# A nanobody against a Sphingomonadales acetolactate synthase 3 regulatory subunit domain protein

Target sequence: MNDKIRIDFAMAEGAVLRVLGLIERRGYRLCAIGMTEHEDGETASMELEIAARDAGRDLAVLDRQIRRLVGIRAVARFPMPMASAA

Starting nanobody, numbered sequentially along the chain: QVQLAESGGGLVQAGGSLRLSCAASGRVYRILGQGWFRQAPGKERDFVAGIFTIFGAGYYADSVKGRFTITRDNYKNTLYLQMDSLKPEDTAVYYCKGLYSSGTSGSAYNVWGQGTLVTVSS

The two are predicted to dock like this:
Amino acid sequence: MNDKIRIDFAMAEGAVLRVLGLIERRGYRLCAIGMTEHEDGETASMELEIAARDAGRDLAVLDRQIRRLVGIRAVARFPMPMASAA
Amino acid sequence: QVQLAESGGGLVQAGGSLRLSCAASGRVYRILGQGWFRQAPGKERDFVAGIFTIFGAGYYADSVKGRFTITRDNYKNTLYLQMDSLKPEDTAVYYCKGLYSSGTSGSAYNVWGQGTLVTVSS
């Protein structure tokens, strides 16, 4: 089963590319992407389907790394963790 | 604030089916994700199924794949879990969970329902 991630973020120069670049650098293949701009014109949501290229990748690690990128406002993932994602 | 209420639990024989509902009420700014969890007696709460809003496809724990189906009715603001081919090991309290945006500040928060009991007899 591929991993699924939802990201809410501020639309700024390079925001989408920084997320996708991080995912690739951390050893994941991008399988699908959906994105929608919000009505405020300043924020957007991205949902990603990704697959680890090698065994032993930990999605929780990737989650924490995404949250540290500039402009990231929220991350949700499946399987959904028991702890707060905020 | 969002409040979640589950319904549809009950007693069913093995091989039977149930459909759980999770109604959301209160002010919703943006839904980030929703899912179902369950807690069997003496065990930790475990993930069952989840759904995102853009793709709309369900994601499932291995133990329920092919038997359970998660869906969402956007107009009723209600999340469903169709449970088919039920087994005694599916016996648990089932919880609805949502991850919501708190507004333009970008904060997010989790909401849990109160739970609904599903008992599967052999």

All structures and binding outcomes described here were predicted by computer, not measured.

## Side chains of CDR1 and CDR2

The first variant put glutamate in place of Tyr59 in the nanobody's CDR2. The starting design had no reliable modelled position on the target, so the tyrosine had no known partners. The variant was predicted to bind worse. It too lacked a reliable position, leaving the cost of exchanging an aromatic ring for a negative charge unexplained.

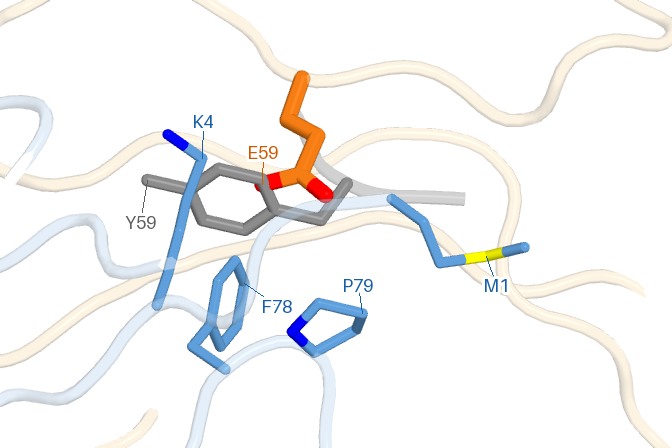
Glutamate (orange) in place of Tyr59 (gray), with target residues Met1, Lys4, Phe78 and Pro79 (blue). Each close-up shows one of several predicted models, with close polar atoms joined by dashes; the text goes by what most predictions agree on, which may be fewer bonds.

Valine in place of Ile31 shortened a CDR1 side chain whose contacts were likewise uncertain. Predicted binding stayed about the same. The valine only brushed the target's Arg6, and the starting design remained the best design so far.

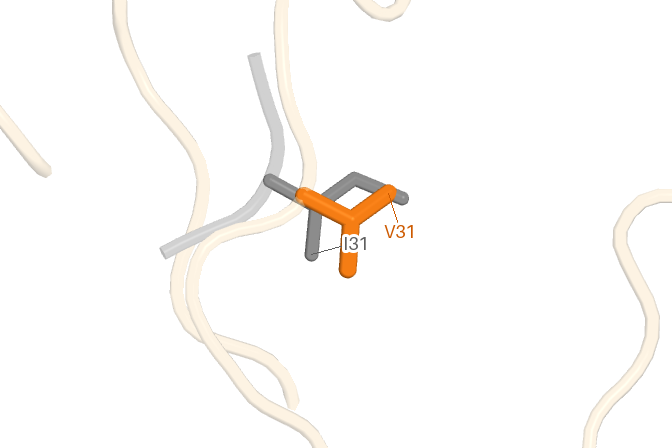
Valine in place of Ile31, with no target residue near enough to draw.

Arginine in place of Phe52 brought a flexible, positive side chain to a CDR2 position with no established partners. The result was a predicted loss. The complex remained uncertain, so either the missing ring or the added charge could have been responsible.

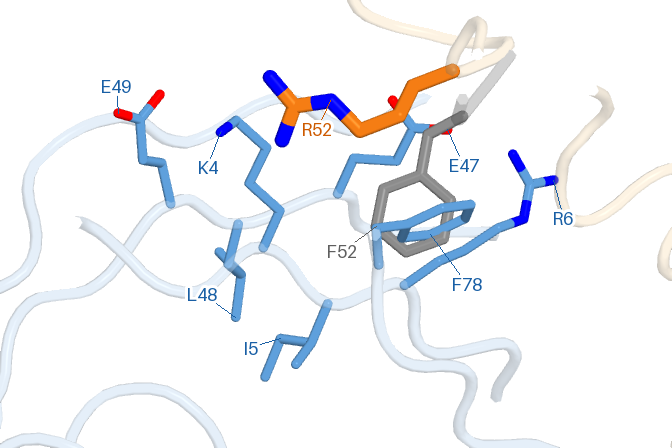
Arginine in place of Phe52, with target residues including Lys4, Arg6, Glu47, Glu49 and Phe78.

Serine in place of Arg30 removed a long, charged CDR1 side chain, also without assignable contacts. This made little predicted difference, and the nanobody still did not settle on the target.

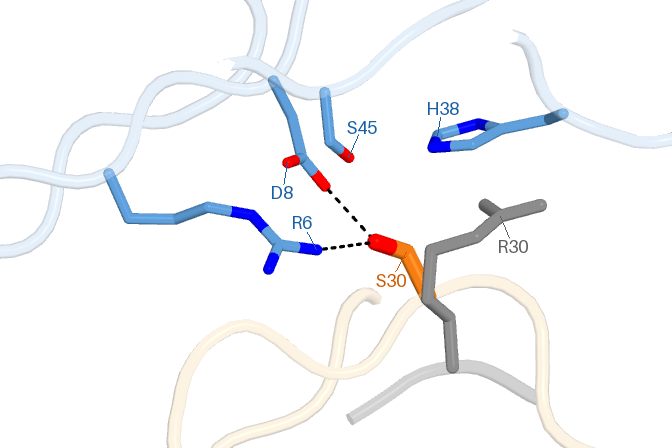
Serine in place of Arg30, with target residues Arg6, Asp8, His38 and Ser45.

Glutamine in place of Arg30 removed the same charge while keeping more length. Predicted binding again held level, with no dependable placement. Neither replacement suggested that the charge mattered in this background.

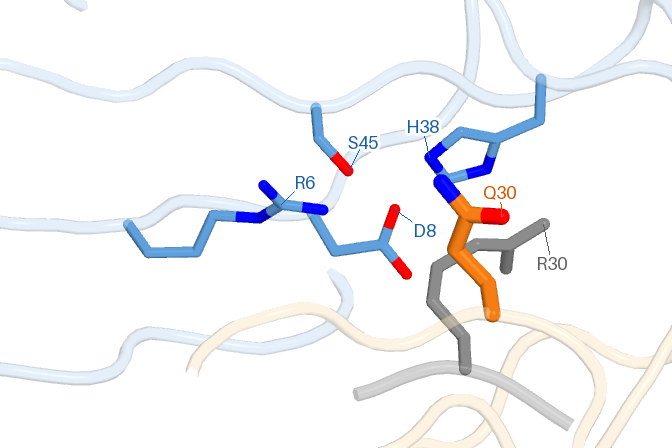
Glutamine in place of Arg30, with target residues Arg6, Asp8, His38 and Ser45.

Next door, alanine in place of Tyr29 cut an aromatic side chain of unknown role down to a methyl group. The variant was predicted to bind about as well as the start, and its contacts were no clearer.

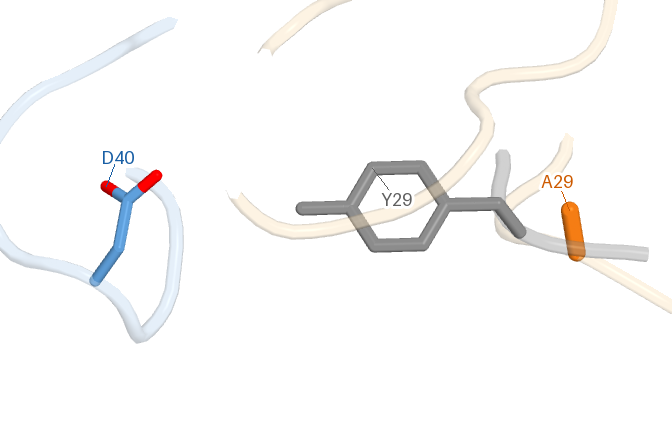
Alanine in place of Tyr29, with the target's Asp40.

Serine in place of Phe52 revisited that unplaced CDR2 ring with a small, neutral residue. Binding was predicted to be worse, still without a trustworthy complex. Since serine and arginine both fared poorly, losing the large hydrophobic ring was a likelier common cause than charge.

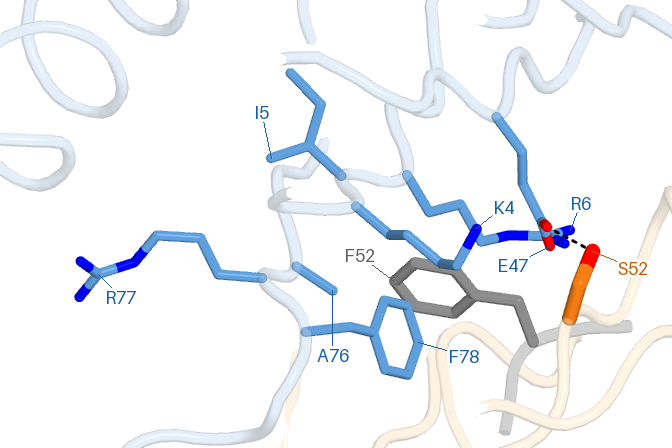
Serine in place of Phe52, with target residues including Lys4, Ile5, Arg6, Glu47 and Phe78.

Tyrosine in place of Leu32 added bulk and a hydroxyl at another CDR1 position with undefined contacts. There was neither a clear predicted gain nor a loss, and the binding arrangement stayed unresolved.

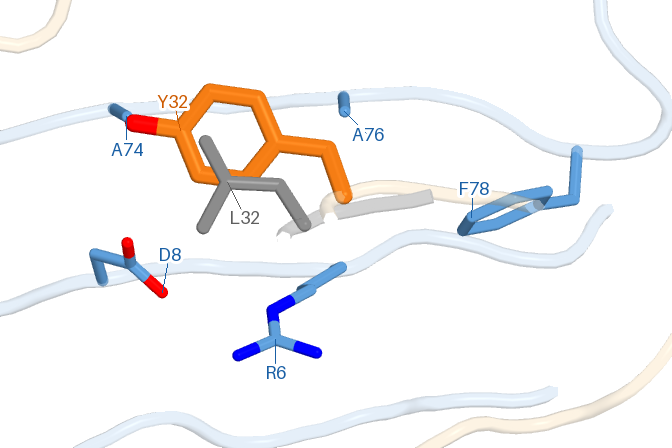
Tyrosine in place of Leu32, with target residues Arg6, Asp8, Ala74, Ala76 and Phe78.

## The loops near the target's Arg73 to Met80

In CDR3, asparagine in place of Ala108 offered hydrogen-bonding groups where the alanine had no identifiable partner. Predicted binding was essentially unchanged, and no reliable contacts emerged.

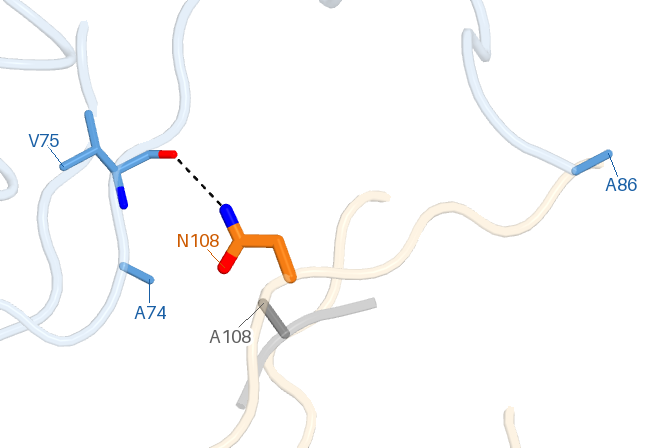
Asparagine in place of Ala108, with target residues Ala74, Val75 and Ala86.

Leucine in place of Gly50 added a hydrophobic side chain at the start of CDR2, where contacts were also unknown. This variant was predicted to bind much like the starting design, which was retained. The added bulk did not settle the complex.

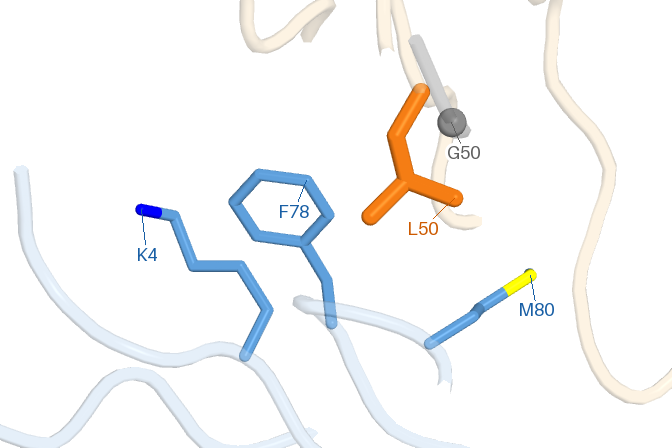
Leucine in place of Gly50, with target residues Lys4, Phe78 and Met80.

Phenylalanine in place of Ser101 exchanged a small, polar CDR3 residue, again without known partners, for an aromatic one. It gave a predicted gain and became the best design so far. The nanobody now had a credible placement, with the ring against the target's Arg73 and Ala74. Arginine has a hydrocarbon stem and a flat end group, both of which can suit a ring, so this packing may have provided an anchor.

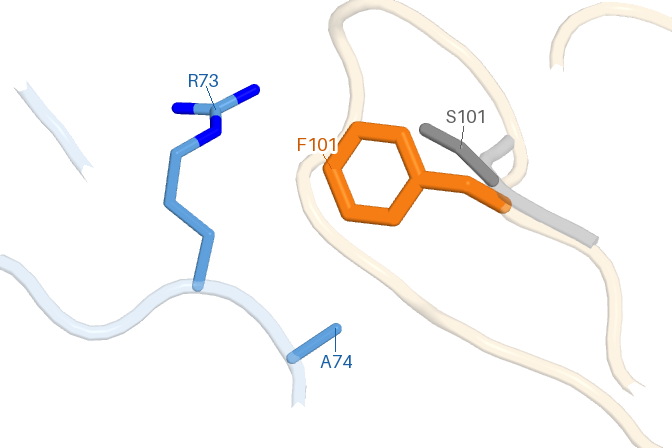
Phenylalanine in place of Ser101, with target residues Arg73 and Ala74.

With Phe101 carried forward, the next variant had alanine in place of Gly33. This CDR1 glycine only grazed the target's Phe78 and Met80. The variant was predicted to bind far better and became the best design so far. The alanine packed against the target's Phe78, probably filling a small hydrophobic gap. Alanine also restricts the backbone more than glycine does, which may have steadied the loop.

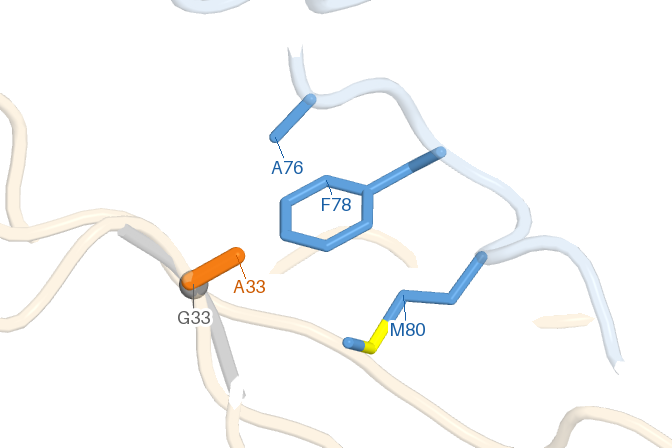
Alanine in place of Gly33, with target residues Ala76, Phe78 and Met80.

## CDR2 along the target's Ala32 to Glu47

Leucine in place of Phe55 was added to the design carrying Phe101 and Ala33. This CDR2 phenylalanine lay against the target's Ala32, Ile33, Gly34 and Glu47, with a backbone hydrogen bond to Glu47. Binding was predicted to be better, and Leu55 joined the best design so far. The leucine kept all those contacts. Elsewhere, the nanobody's Phe47 and Lys97 lost their packing against the target's Pro79 and Met80, respectively, and its Ala57 lost a backbone hydrogen bond to the target's Lys4. The contacts did not explain the gain, though the smaller side chain may have fitted this strand more comfortably.

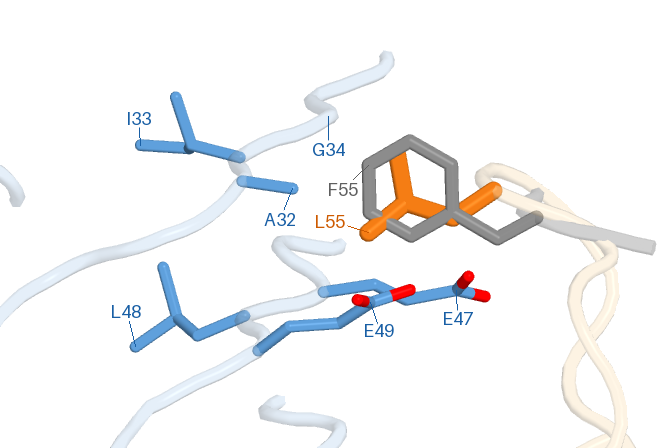
Leucine in place of Phe55, with target residues including Ala32, Ile33, Gly34 and Glu47.

Valine in place of Ile54 shortened the neighboring side chain. The isoleucine packed against the target's Gly34, Met35, Ser45 and Glu47 and made a backbone hydrogen bond to Glu47. A predicted loss followed, so isoleucine stayed. Valine kept the hydrogen bond and most of the packing, but touched the target's Thr36 instead of Ser45, while the nanobody's Ala57 regained its bond to the target's Lys4. Isoleucine's extra carbon probably filled the space between these strands more completely.

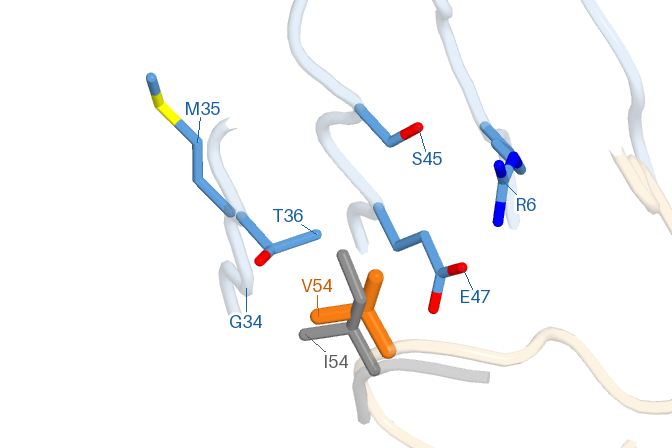
Valine in place of Ile54, with target residues including Gly34, Met35, Thr36, Ser45 and Glu47.

## CDR3 and CDR2 beside the target's Arg73 and Phe78

Glutamine in place of Gly103 added a polar side chain where CDR3 made a backbone hydrogen bond to the target's Arg73. Predicted binding hardly moved, and the mutation was not kept. The hydrogen bond disappeared and the glutamine made only a glancing contact with the target's Asp40, suggesting that the bond was dispensable.

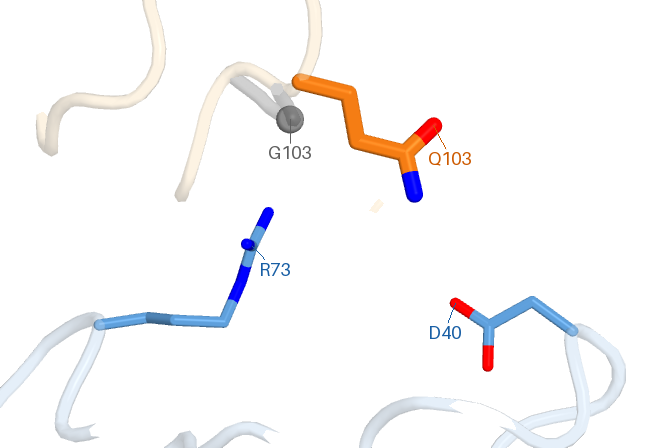
Glutamine in place of Gly103, with target residues Asp40 and Arg73.

Leucine in place of Ile51 moved the branch point of a CDR2 side chain that only skimmed the target's Phe78. This variant was predicted to bind worse and was set aside. The light contact persisted, but in CDR1, Arg30 lost its salt bridge to the target's Asp8 and Leu32 lost its packing against the target's Ala74. New contacts from the nanobody's Phe37, Phe47 and Ala57 to the target's Met82, Pro79 and Lys4, respectively, apparently did not compensate. Ile51 may therefore have acted indirectly, by supporting the arrangement of the loops.

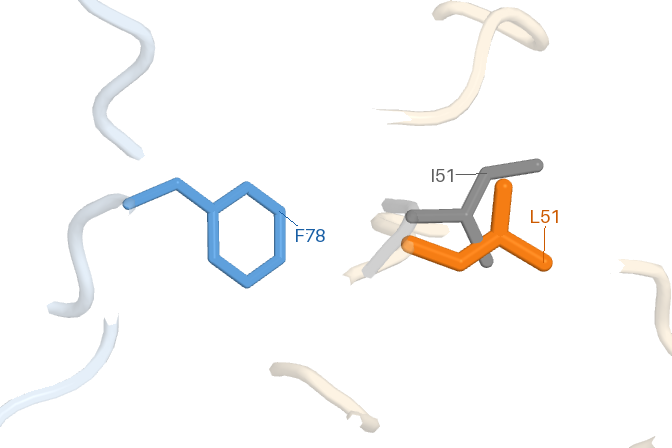
Leucine in place of Ile51, with the target's Phe78.

Arginine in place of Phe52 was then tried in the design carrying Ala33, Leu55 and Phe101. Here the ring packed against the target's Lys4, Ile5, Arg6, Glu47, Ala76, Arg77 and Phe78. The outcome was a large predicted loss. Arginine formed a salt bridge with the target's Glu49, but of the original partners it kept only Lys4, Glu47 and Phe78. The nanobody shifted: its Leu32 left the target's Asp8 and Ala74 for Arg6, and its Phe47 lost the target's Phe78. As with the earlier arginine and serine variants, the likeliest cause was removal of a ring that packed across several strands.

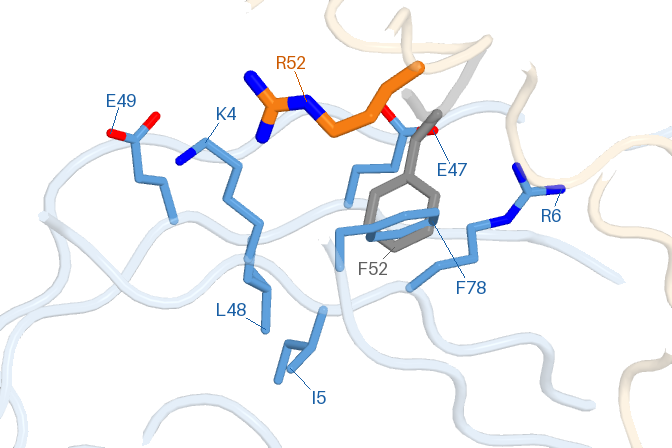
Arginine in place of Phe52, with target residues including Lys4, Arg6, Glu47, Glu49 and Phe78.

## The whole interface

The best design overall combined alanine in place of Gly33, leucine in place of Phe55 and phenylalanine in place of Ser101. It was predicted to bind far better than the start, with a confidently modelled interface.

Final nanobody: QVQLAESGGGLVQAGGSLRLSCAASGRVYRILAQGWFRQAPGKERDFVAGIFTILGAGYYADSVKGRFTITRDNYKNTLYLQMDSLKPEDTAVYYCKGLYFSGTSGSAYNVWGQGTLVTVSS

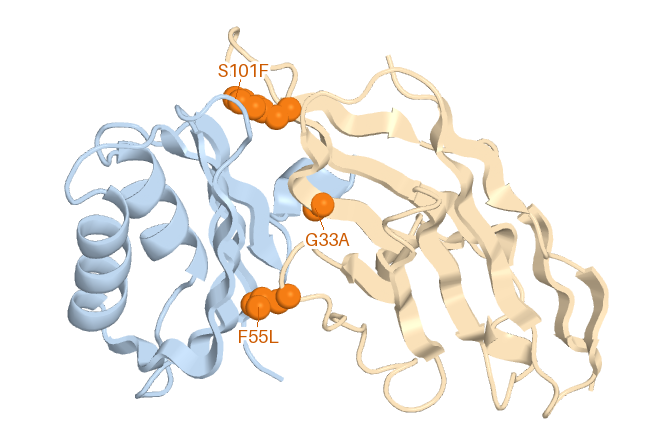
The final complex, with the target pale blue, the nanobody pale orange and the changed side chains as orange spheres.

The predictions favor close hydrophobic packing across the target's strands. On the nanobody, they favor phenylalanine at 52 between the target's Lys4, Arg6, Glu47 and Phe78, alanine at 33 against its Phe78, and phenylalanine at 101 against its Arg73 and Ala74. Near the target's Gly34, isoleucine is preferred at 54 and leucine at 55. The framework's Phe37 and Phe47, which were never varied, extend the packing to the target's Met80.

Polar contacts accompany this packing. The backbone of nanobody residues 53 to 55 hydrogen-bonds to the target's Glu47, and the nanobody's Tyr29 and Arg30 reach the target's Arg73 and Asp8, respectively. Those two side chains were varied only before the complex was well defined, so their value remains uncertain.

The predictions argue against glutamate at 59, where tyrosine packs against the target's Met1, Lys4, Phe78 and Pro79, and against even the conservative changes of Ile51 to leucine and Ile54 to valine. Above all, they disfavor trading Phe52 for a polar or charged residue, even one that gains a salt bridge.